# Side-chain substitutions in a nanobody designed against a HicA toxin

The target is a bacterial HicA family toxin from a type II toxin-antitoxin system. The site in question spans a helix face, neighbouring strands and a short loop.

Target sequence: MRRRHQRTLERMRAVPTPADIRWAEIASLLNALGVVLVERAGSRVQLVKGSDSIVVHKPHPSPETRRETVRDILRFIERIEG

Starting nanobody: EVQLQASGGGLVQPGGSLRLSCAASGITISTYTMSWYRQAPGKQREVVATILSSGRILYQDSVEGRFTISRDMAKNTVYLQMNSLKPEDTAVYFCNAKSSKYDGENYWGQGTQVTVSS

The two are predicted to dock like this:
């Protein structure tokens, strides 16, 4: 995993959860972890690795990811990384 | 050159069925995420069904139970079996192939028209 992705993950783990993490940074990290991002209706995206998945809303029109979404994705990452 | 050739559209009555085909050349579909999208007049293009390289299948809620996505690896072809068609399924249907890799390839086919009218 590249240094940029490590920094993104560290930011997602920060307390309090940052409000300024851009969706593109999280998407890049997820892809590096082998997660496939699948478009769903509306602004929804399904994150898939193996049999695990969650559905989240990607930000629109703002590029910044909501704190709740960051936390949901972090829980998903921790589940798939064991 | 990568080509995705979508076919099988047509005019059908409500309750009818159609089978769309997407024949791929220049790629091997087993390593791609294959999707069907549709676009109705005045609407944004939307995903209908997706089959991941792993074989995992995902459907839009409005078509689940009525549509079936499948692959034939020997023919390098993806299908969409559409049953119990409704007027709201009227759209141009597009085949899409995306690499599962980050920053990977993204290919679109030509659309095929599906019209469901009473």
């Amino acid at each position: 995993m590249r240094r940029r992705h490590q920094r993104t993950l560290e930011r997602m783990r920060a307390v309090p959860t940052p409000a300024d993490i851009r969706w593109a940074e999280i998407a890049s990290l997820l892809n590096a972890l082998g997660v496939v991002l699948v478009e769903r209706a509306g602004s929804r995206v399904q994150l898939v690795k193996g049999s695990d998945s969650i559905v989240v809303h990607k930000p629109h029109p703002s590029p910044e990811t909501r704190r709740e979404t960051v936390r949901d994705i972090l829980r998903f990452i921790e589940r798939i990384e064991g | 050159e990568v080509q995705l050739q979508a076919s099988g559209g047509g005019l059908v009555q409500p309750g009818g069925s159609l089978r769309l085909s997407c024949a791929a050349s220049g790629i091997t579909i087993s390593t791609y995420t294959m999707s069907w999208y549709r676009q109705a007049p005045g609407k944004q293009r939307e995903v209908v069904a997706t089959i991941l390289s792993s074989g995992r299948i995902l459907y839009q809620d409005s078509v689940e139970g009525r549509f079936t996505i499948s692959r034939d690896m020997a023919k390098n072809t993806v299908y969409l079996q559409m049953n119990s068609l409704k007027p709201e399924d009227t759209a141009v249907y597009f085949c899409n192939a995306k690499s599962s890799k980050y920053d990977g390839e993204n290919y679109w086919g030509q659309g095929t028209q599906v019209t469901v009218s009473s």

Residues are numbered sequentially along each chain, without an antibody numbering scheme. All structures and effects described here are computed, and none has been confirmed by experiment. Each step makes substitutions in the nanobody and compares the result with the baseline, the best design up to that point.

Initially, the nanobody's CDR2 lies against the target's strands and loop, while CDR3 meets the helix. In the framework, Tyr37 hydrogen-bonds to target Glu39, and Val47 rests against target Arg40.

## Step 1: threonine 50 to phenylalanine, tyrosine 102 to histidine

Computed binding goes down. In the baseline, Thr50 of CDR2 touches target Val38, while Tyr102 of CDR3 lies against target Ser28 and Asn31, with a backbone hydrogen bond to the latter. The variant cannot be placed reliably. Phenylalanine may crowd the strand, or histidine may cover less of the helix.

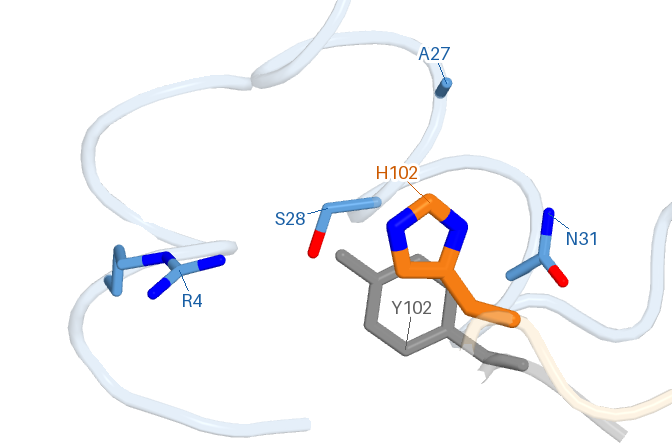
Tyrosine 102 to histidine, overlaid on the earlier pose near target Ala27, Ser28 and Asn31, with the old side chain gray, the new one orange and target residues blue. Only one of the repeated predictions is pictured each time, with dashes for its possible hydrogen bonds; only those that persist from model to model count as bonds in the text.

## Step 2: serine 54 to asparagine, lysine 98 to arginine

This pair is predicted to be deleterious. Neither Ser54 in CDR2 nor Lys98 in CDR3 touches the target consistently, and the variant has no dependable pose, so contacts leave the loss unexplained.

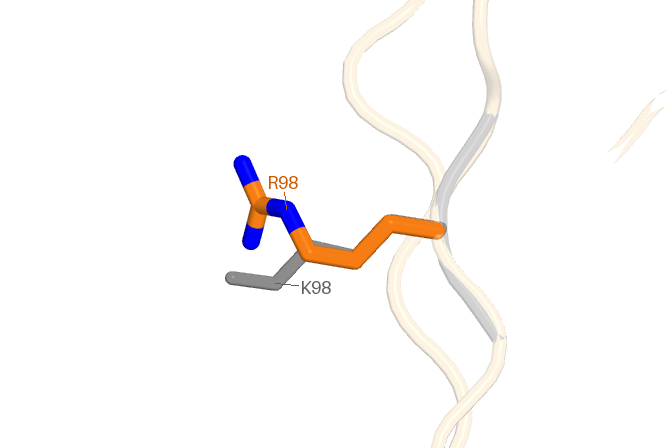
Lysine 98 to arginine, overlaid on the earlier pose, with no target residue near enough to draw.

## Step 3: arginine 56 to histidine, tyrosine 102 to valine

Predicted affinity falls, and the pose becomes uncertain. Arg56 of CDR2 originally lies against target Val48 and Ser51, hydrogen-bonding to Ser53 and the backbone of Gly50 and Asp52. Histidine probably lacks the reach and donors for this network, though valine also removes a ring from the helix face.

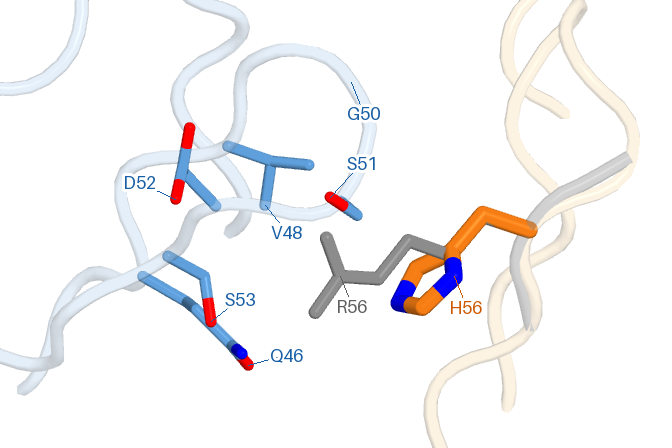
Arginine 56 to histidine, overlaid on the earlier pose beside target Val48 and Gly50 through Ser53.

## Step 4: leucine 58 to phenylalanine, tyrosine 102 to lysine

The combination is predicted to be neutral, and the baseline stands. The nanobody adopts a different pose, in which CDR2 position 58 keeps target Gln46 but trades Val38 for Val48. Lys102 makes no lasting contact where tyrosine held the helix.

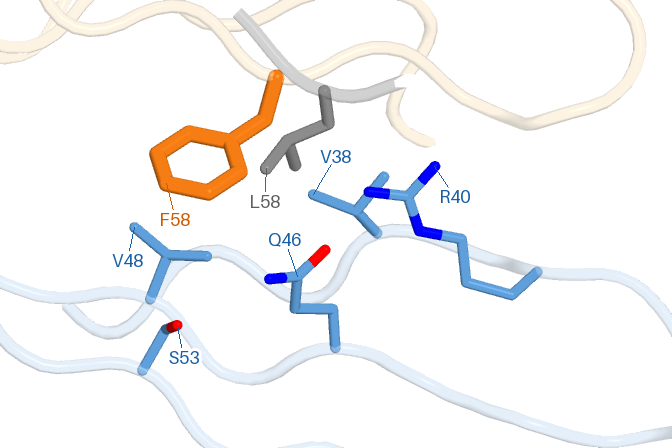
Leucine 58 to phenylalanine, with target Val38, Gln46 and Val48.

## Step 5: leucine 58 to phenylalanine, tyrosine 102 to tryptophan

Computed binding goes up, and both substitutions enter the baseline. Phe58 now spans target Val38, Gln46 and Val48, and the nanobody's Leu52 gains contact with Val38. Trp102 covers target Ala24, Ala27 and Asn31, although here it lacks tyrosine's Ser28 contact and backbone hydrogen bond.

Only position 102 differs from step 4, so tryptophan is favored over lysine alongside Phe58, plausibly because its broad ring suits the small helical alanines.

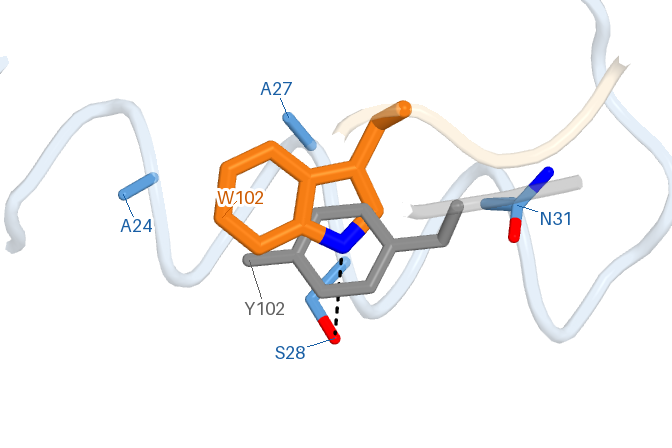
Tyrosine 102 to tryptophan beside target Ala24, Ala27, Ser28 and Asn31, with the old binder overlaid on the new pose.

## Step 6: threonine 33 to leucine, serine 100 to glutamate

These substitutions are expected to enhance affinity and are carried forward. In CDR1, Thr33 only grazes target Val36, and leucine extends this light contact to Leu37 and Val38. In CDR3, Glu100 retains serine's backbone hydrogen bond to target Asn31 and adds packing against Val36. Either longer side chain may help bury this nonpolar strand.

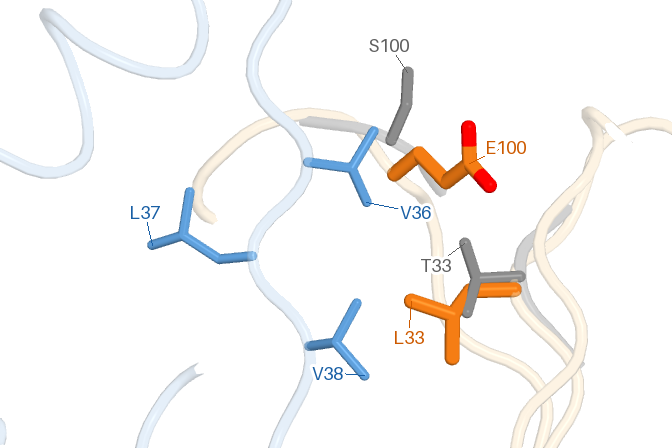
Serine 100 to glutamate and threonine 33 to leucine, with target Val36, Leu37 and Val38.

## Step 7: leucine 33 to isoleucine, leucine 52 to isoleucine

Predicted affinity rises, and both isoleucines join the baseline. Ile33 settles against target Val36, which leucine only brushed. In CDR2, Ile52 keeps Val36 but gives up leucine's contacts with target Val38 and Val48. A closer fit of the two β-branched side chains around one valine may outweigh that narrower coverage.

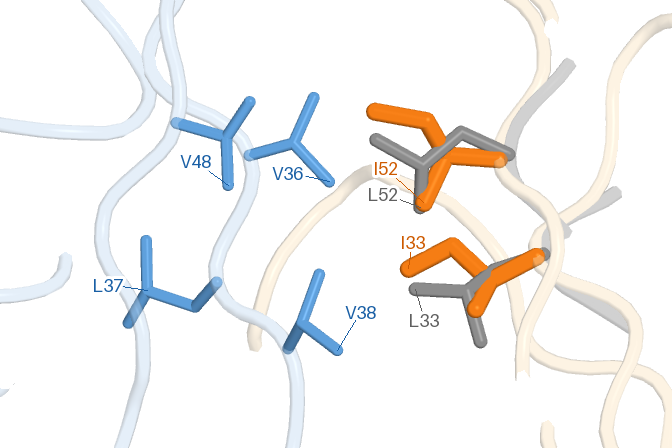
Leucines 33 and 52 to isoleucine, with target Val36, Leu37, Val38 and Val48.

## Step 8: phenylalanine 58 to methionine, glutamate 100 to glutamine

Computed binding is essentially unchanged, so neither substitution is kept. Met58 holds target Val38 and Gln46 but loses Val48, while Arg56 gains a hydrogen bond to target Ser53. Gln100 reproduces glutamate's contacts, suggesting that the negative charge is dispensable.

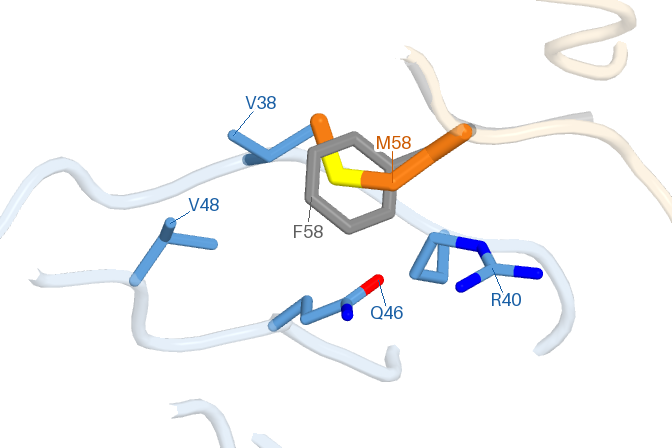
Phenylalanine 58 to methionine, with target Val38, Arg40, Gln46 and Val48.

## Step 9: phenylalanine 58 to leucine, glutamate 100 to aspartate

The pair is predicted to diminish binding. Leu58 loses target Val48, and Arg56 gains the bond to target Ser53, as in the neutral step 8. Here, however, the shorter Asp100 keeps only its backbone bond to target Asn31, and both it and Ile52 lose target Val36. Uncovering that valine is a plausible cause.

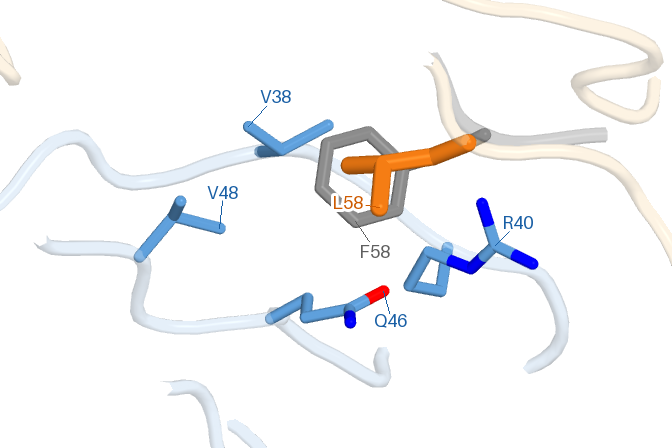
Phenylalanine 58 to leucine, with target Val38, Arg40, Gln46 and Val48.

## Step 10: lysine 101 to asparagine, tryptophan 102 to methionine

Predicted affinity holds steady, leaving the baseline in place. CDR3 position 101 merely skims target Asn31 with either side chain. In the current baseline, Trp102 covers target Ala24, Ala27, Ser28 and Asn31, with a backbone hydrogen bond to Asn31. Methionine preserves everything except the Ala24 contact, so a flexible nonpolar chain appears able to replace the ring.

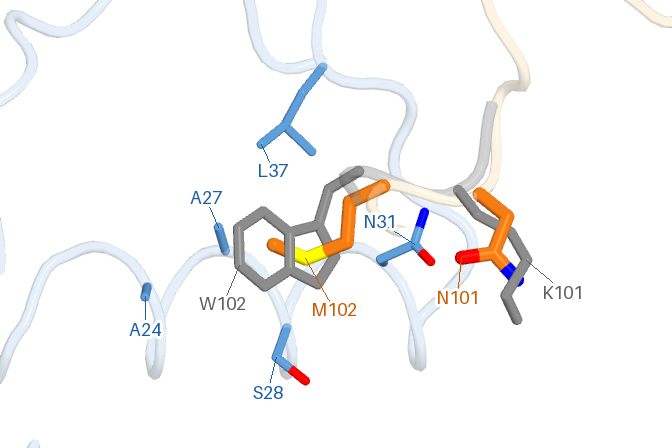
Tryptophan 102 to methionine and lysine 101 to asparagine, with target Ala24, Ala27, Ser28 and Asn31.

## Step 11: phenylalanine 58 to leucine, glutamate 100 to arginine

These changes are expected to reduce affinity. The pattern repeats step 9: Leu58 loses target Val48, Arg56 gains target Ser53, and positions 52 and 100 leave target Val36. Since arginine is long, length alone evidently does not secure that contact. Leu58, common to both variants, could also be responsible.

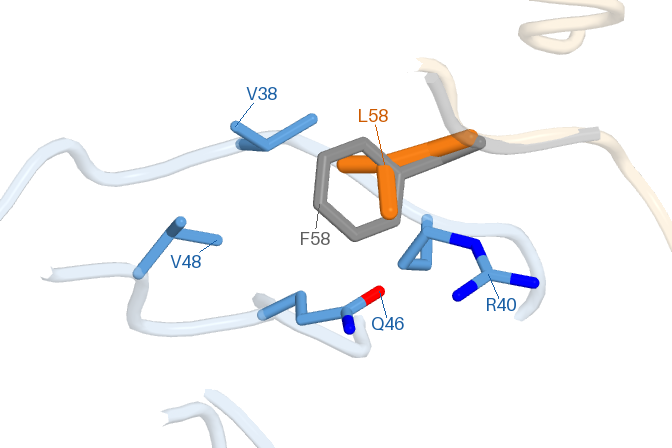
Phenylalanine 58 to leucine, with target Val38, Arg40, Gln46 and Val48.

## Step 12: isoleucine 33 to leucine, phenylalanine 58 to isoleucine

Computed binding goes down. Leu33 reverts to grazing target Val36, Leu37 and Val38, and Ile58 exchanges target Val48 for Arg40. Arg56 gains the bond to target Ser53 but stops packing against Ser51. The nanobody's Asp61 forms a salt bridge with target Arg40, which apparently cannot offset the looser packing.

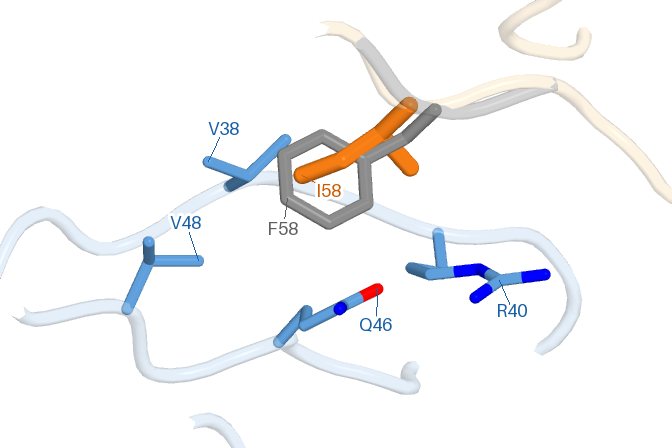
Phenylalanine 58 to isoleucine, with target Val38, Arg40, Gln46 and Val48.

## Step 13: isoleucine 33 to lysine, isoleucine 52 to proline

Predicted affinity falls sharply, and no reliable pose remains. Both isoleucines had rested on target Val36. Lysine may bring an unpaired charge to this nonpolar patch, while proline may distort CDR2.

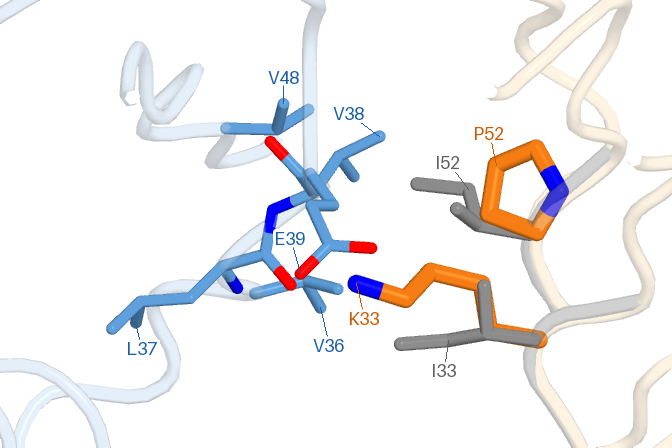
Isoleucine 33 to lysine and isoleucine 52 to proline, overlaid on the earlier pose near target Val36, Val38 and Val48.

## Step 14: phenylalanine 58 to tyrosine, lysine 101 to serine

The result is predicted to be strongly deleterious. In a different pose, Tyr58 keeps target Gln46 and Val48 but leaves Val38 for Ser53. Ser101 makes a backbone hydrogen bond to target Lys49, where lysine had skimmed Asn31. The added hydroxyl may fit poorly among the valines, though the serine's effect cannot be separated.

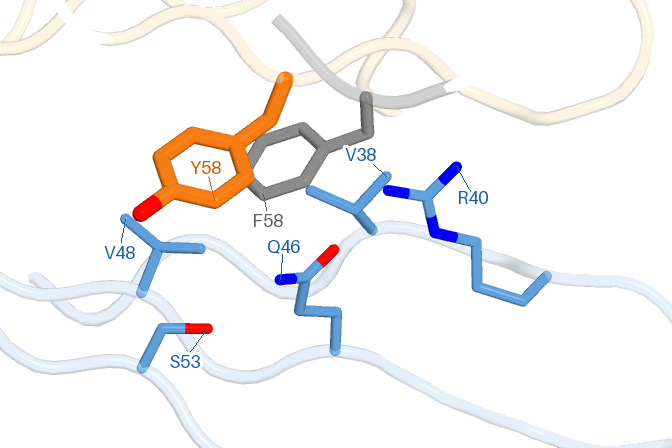
Phenylalanine 58 to tyrosine, with target Val38, Gln46, Val48 and Ser53.

## Step 15: tyrosine 59 to phenylalanine, tryptophan 102 to arginine

Computed binding drops steeply as the pose shifts. In CDR2, Phe59 lacks tyrosine's backbone hydrogen bond to target Arg40 and only brushes Val38 and Arg40. Arg102 leaves tryptophan's helix patch for target Leu33, Ile80 and Gly82, bonding to the Gly82 backbone.

Although Asp61 gains a salt bridge to target Arg40, Arg56 loses target Val48, Ser51 and its bond to Asp52. Like lysine in step 4, arginine seems ill suited to the alanine-rich patch.

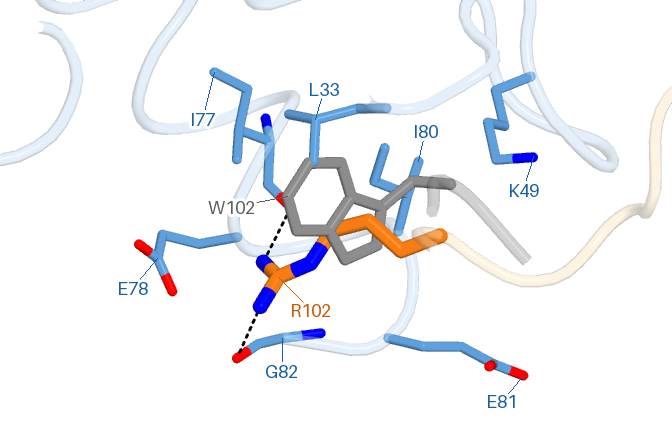
Tryptophan 102 to arginine near target Leu33, Ile80 and Gly82, with the old binder overlaid on the new pose.

## Step 16: isoleucine 33 to threonine, arginine 56 to glycine

This pair is expected to reduce affinity greatly. Thr33 keeps only a slight touch on target Val36. Gly56 makes no stable contact, whereas the baseline arginine packs against target Val48 and Ser51 and bonds to the backbone of Gly50, Ser51 and Asp52. Losing that network probably matters, although both substitutions remove contact.

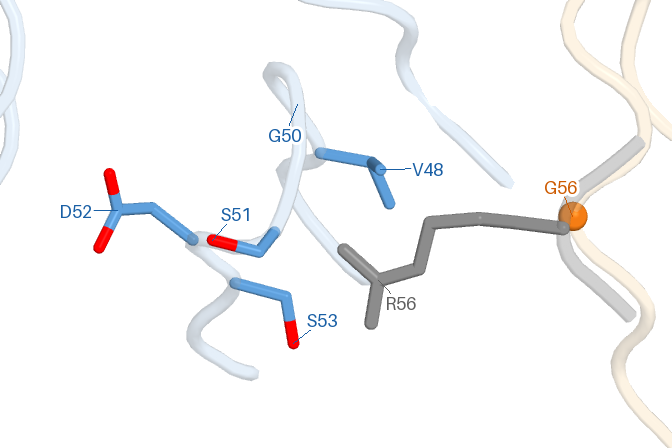
Arginine 56 to glycine, with target Val48 and Gly50 through Ser53.

## Step 17: isoleucine 33 to valine, glutamate 100 to leucine

The substitutions are predicted to diminish binding substantially. Val33, one carbon smaller, only grazes target Val36, while Leu100 retains both the Val36 contact and the backbone bond to target Asn31. Such modest contact changes do not account for so large a loss.

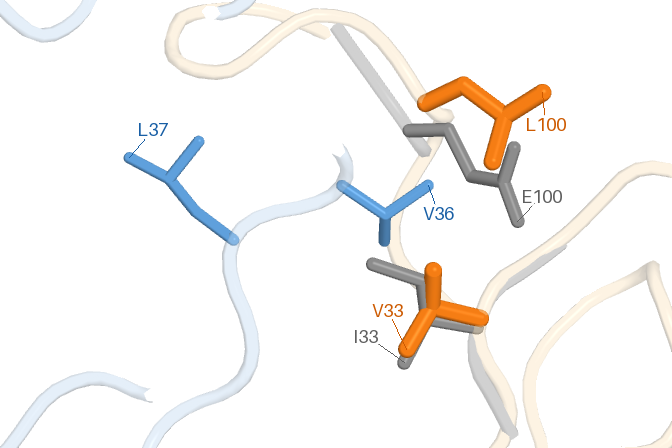
Glutamate 100 to leucine and isoleucine 33 to valine, with target Val36 and Leu37.

## The resulting design

The best design is the baseline from step 7, with a confidently modelled interface and far stronger predicted binding than the starting nanobody. It carries threonine 33 to isoleucine, leucine 52 to isoleucine, leucine 58 to phenylalanine, serine 100 to glutamate and tyrosine 102 to tryptophan.

Final nanobody: EVQLQASGGGLVQPGGSLRLSCAASGITISTYIMSWYRQAPGKQREVVATIISSGRIFYQDSVEGRFTISRDMAKNTVYLQMNSLKPEDTAVYFCNAKSEKWDGENYWGQGTQVTVSS

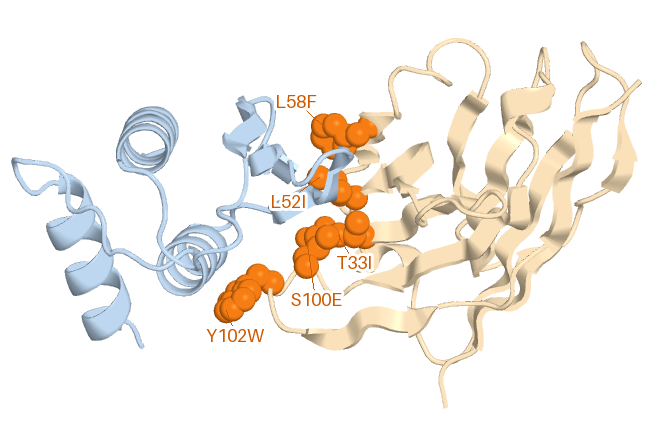
The final complex, with the target pale blue, the nanobody pale orange and side chains that differ from the start as orange spheres.

## What the target asks of a binder

Because substitutions come in pairs, most single-position preferences are inferences. The predictions favor close packing around target Val36, from isoleucines at nanobody positions 33 and 52 and glutamate or glutamine at 100. They favor phenylalanine at 58 across target Val38, Gln46 and Val48, and tryptophan at 102 against the helix, with methionine apparently tolerated at either position.

Arg56 supplies the reach and hydrogen-bond donors for the target's loop backbone. Tyr37, Val47, Thr50 and Tyr59 complete the interface along target Val38 to Arg40.

The predictions argue against shortening Arg56, placing a positive charge at 102, using smaller or charged residues at 33, and introducing proline at 52. Tyrosine at 58 and aspartate, arginine or leucine at 100 also occur only in variants with lower predicted affinity. A new salt bridge to target Arg40 does not appear to repay lost packing.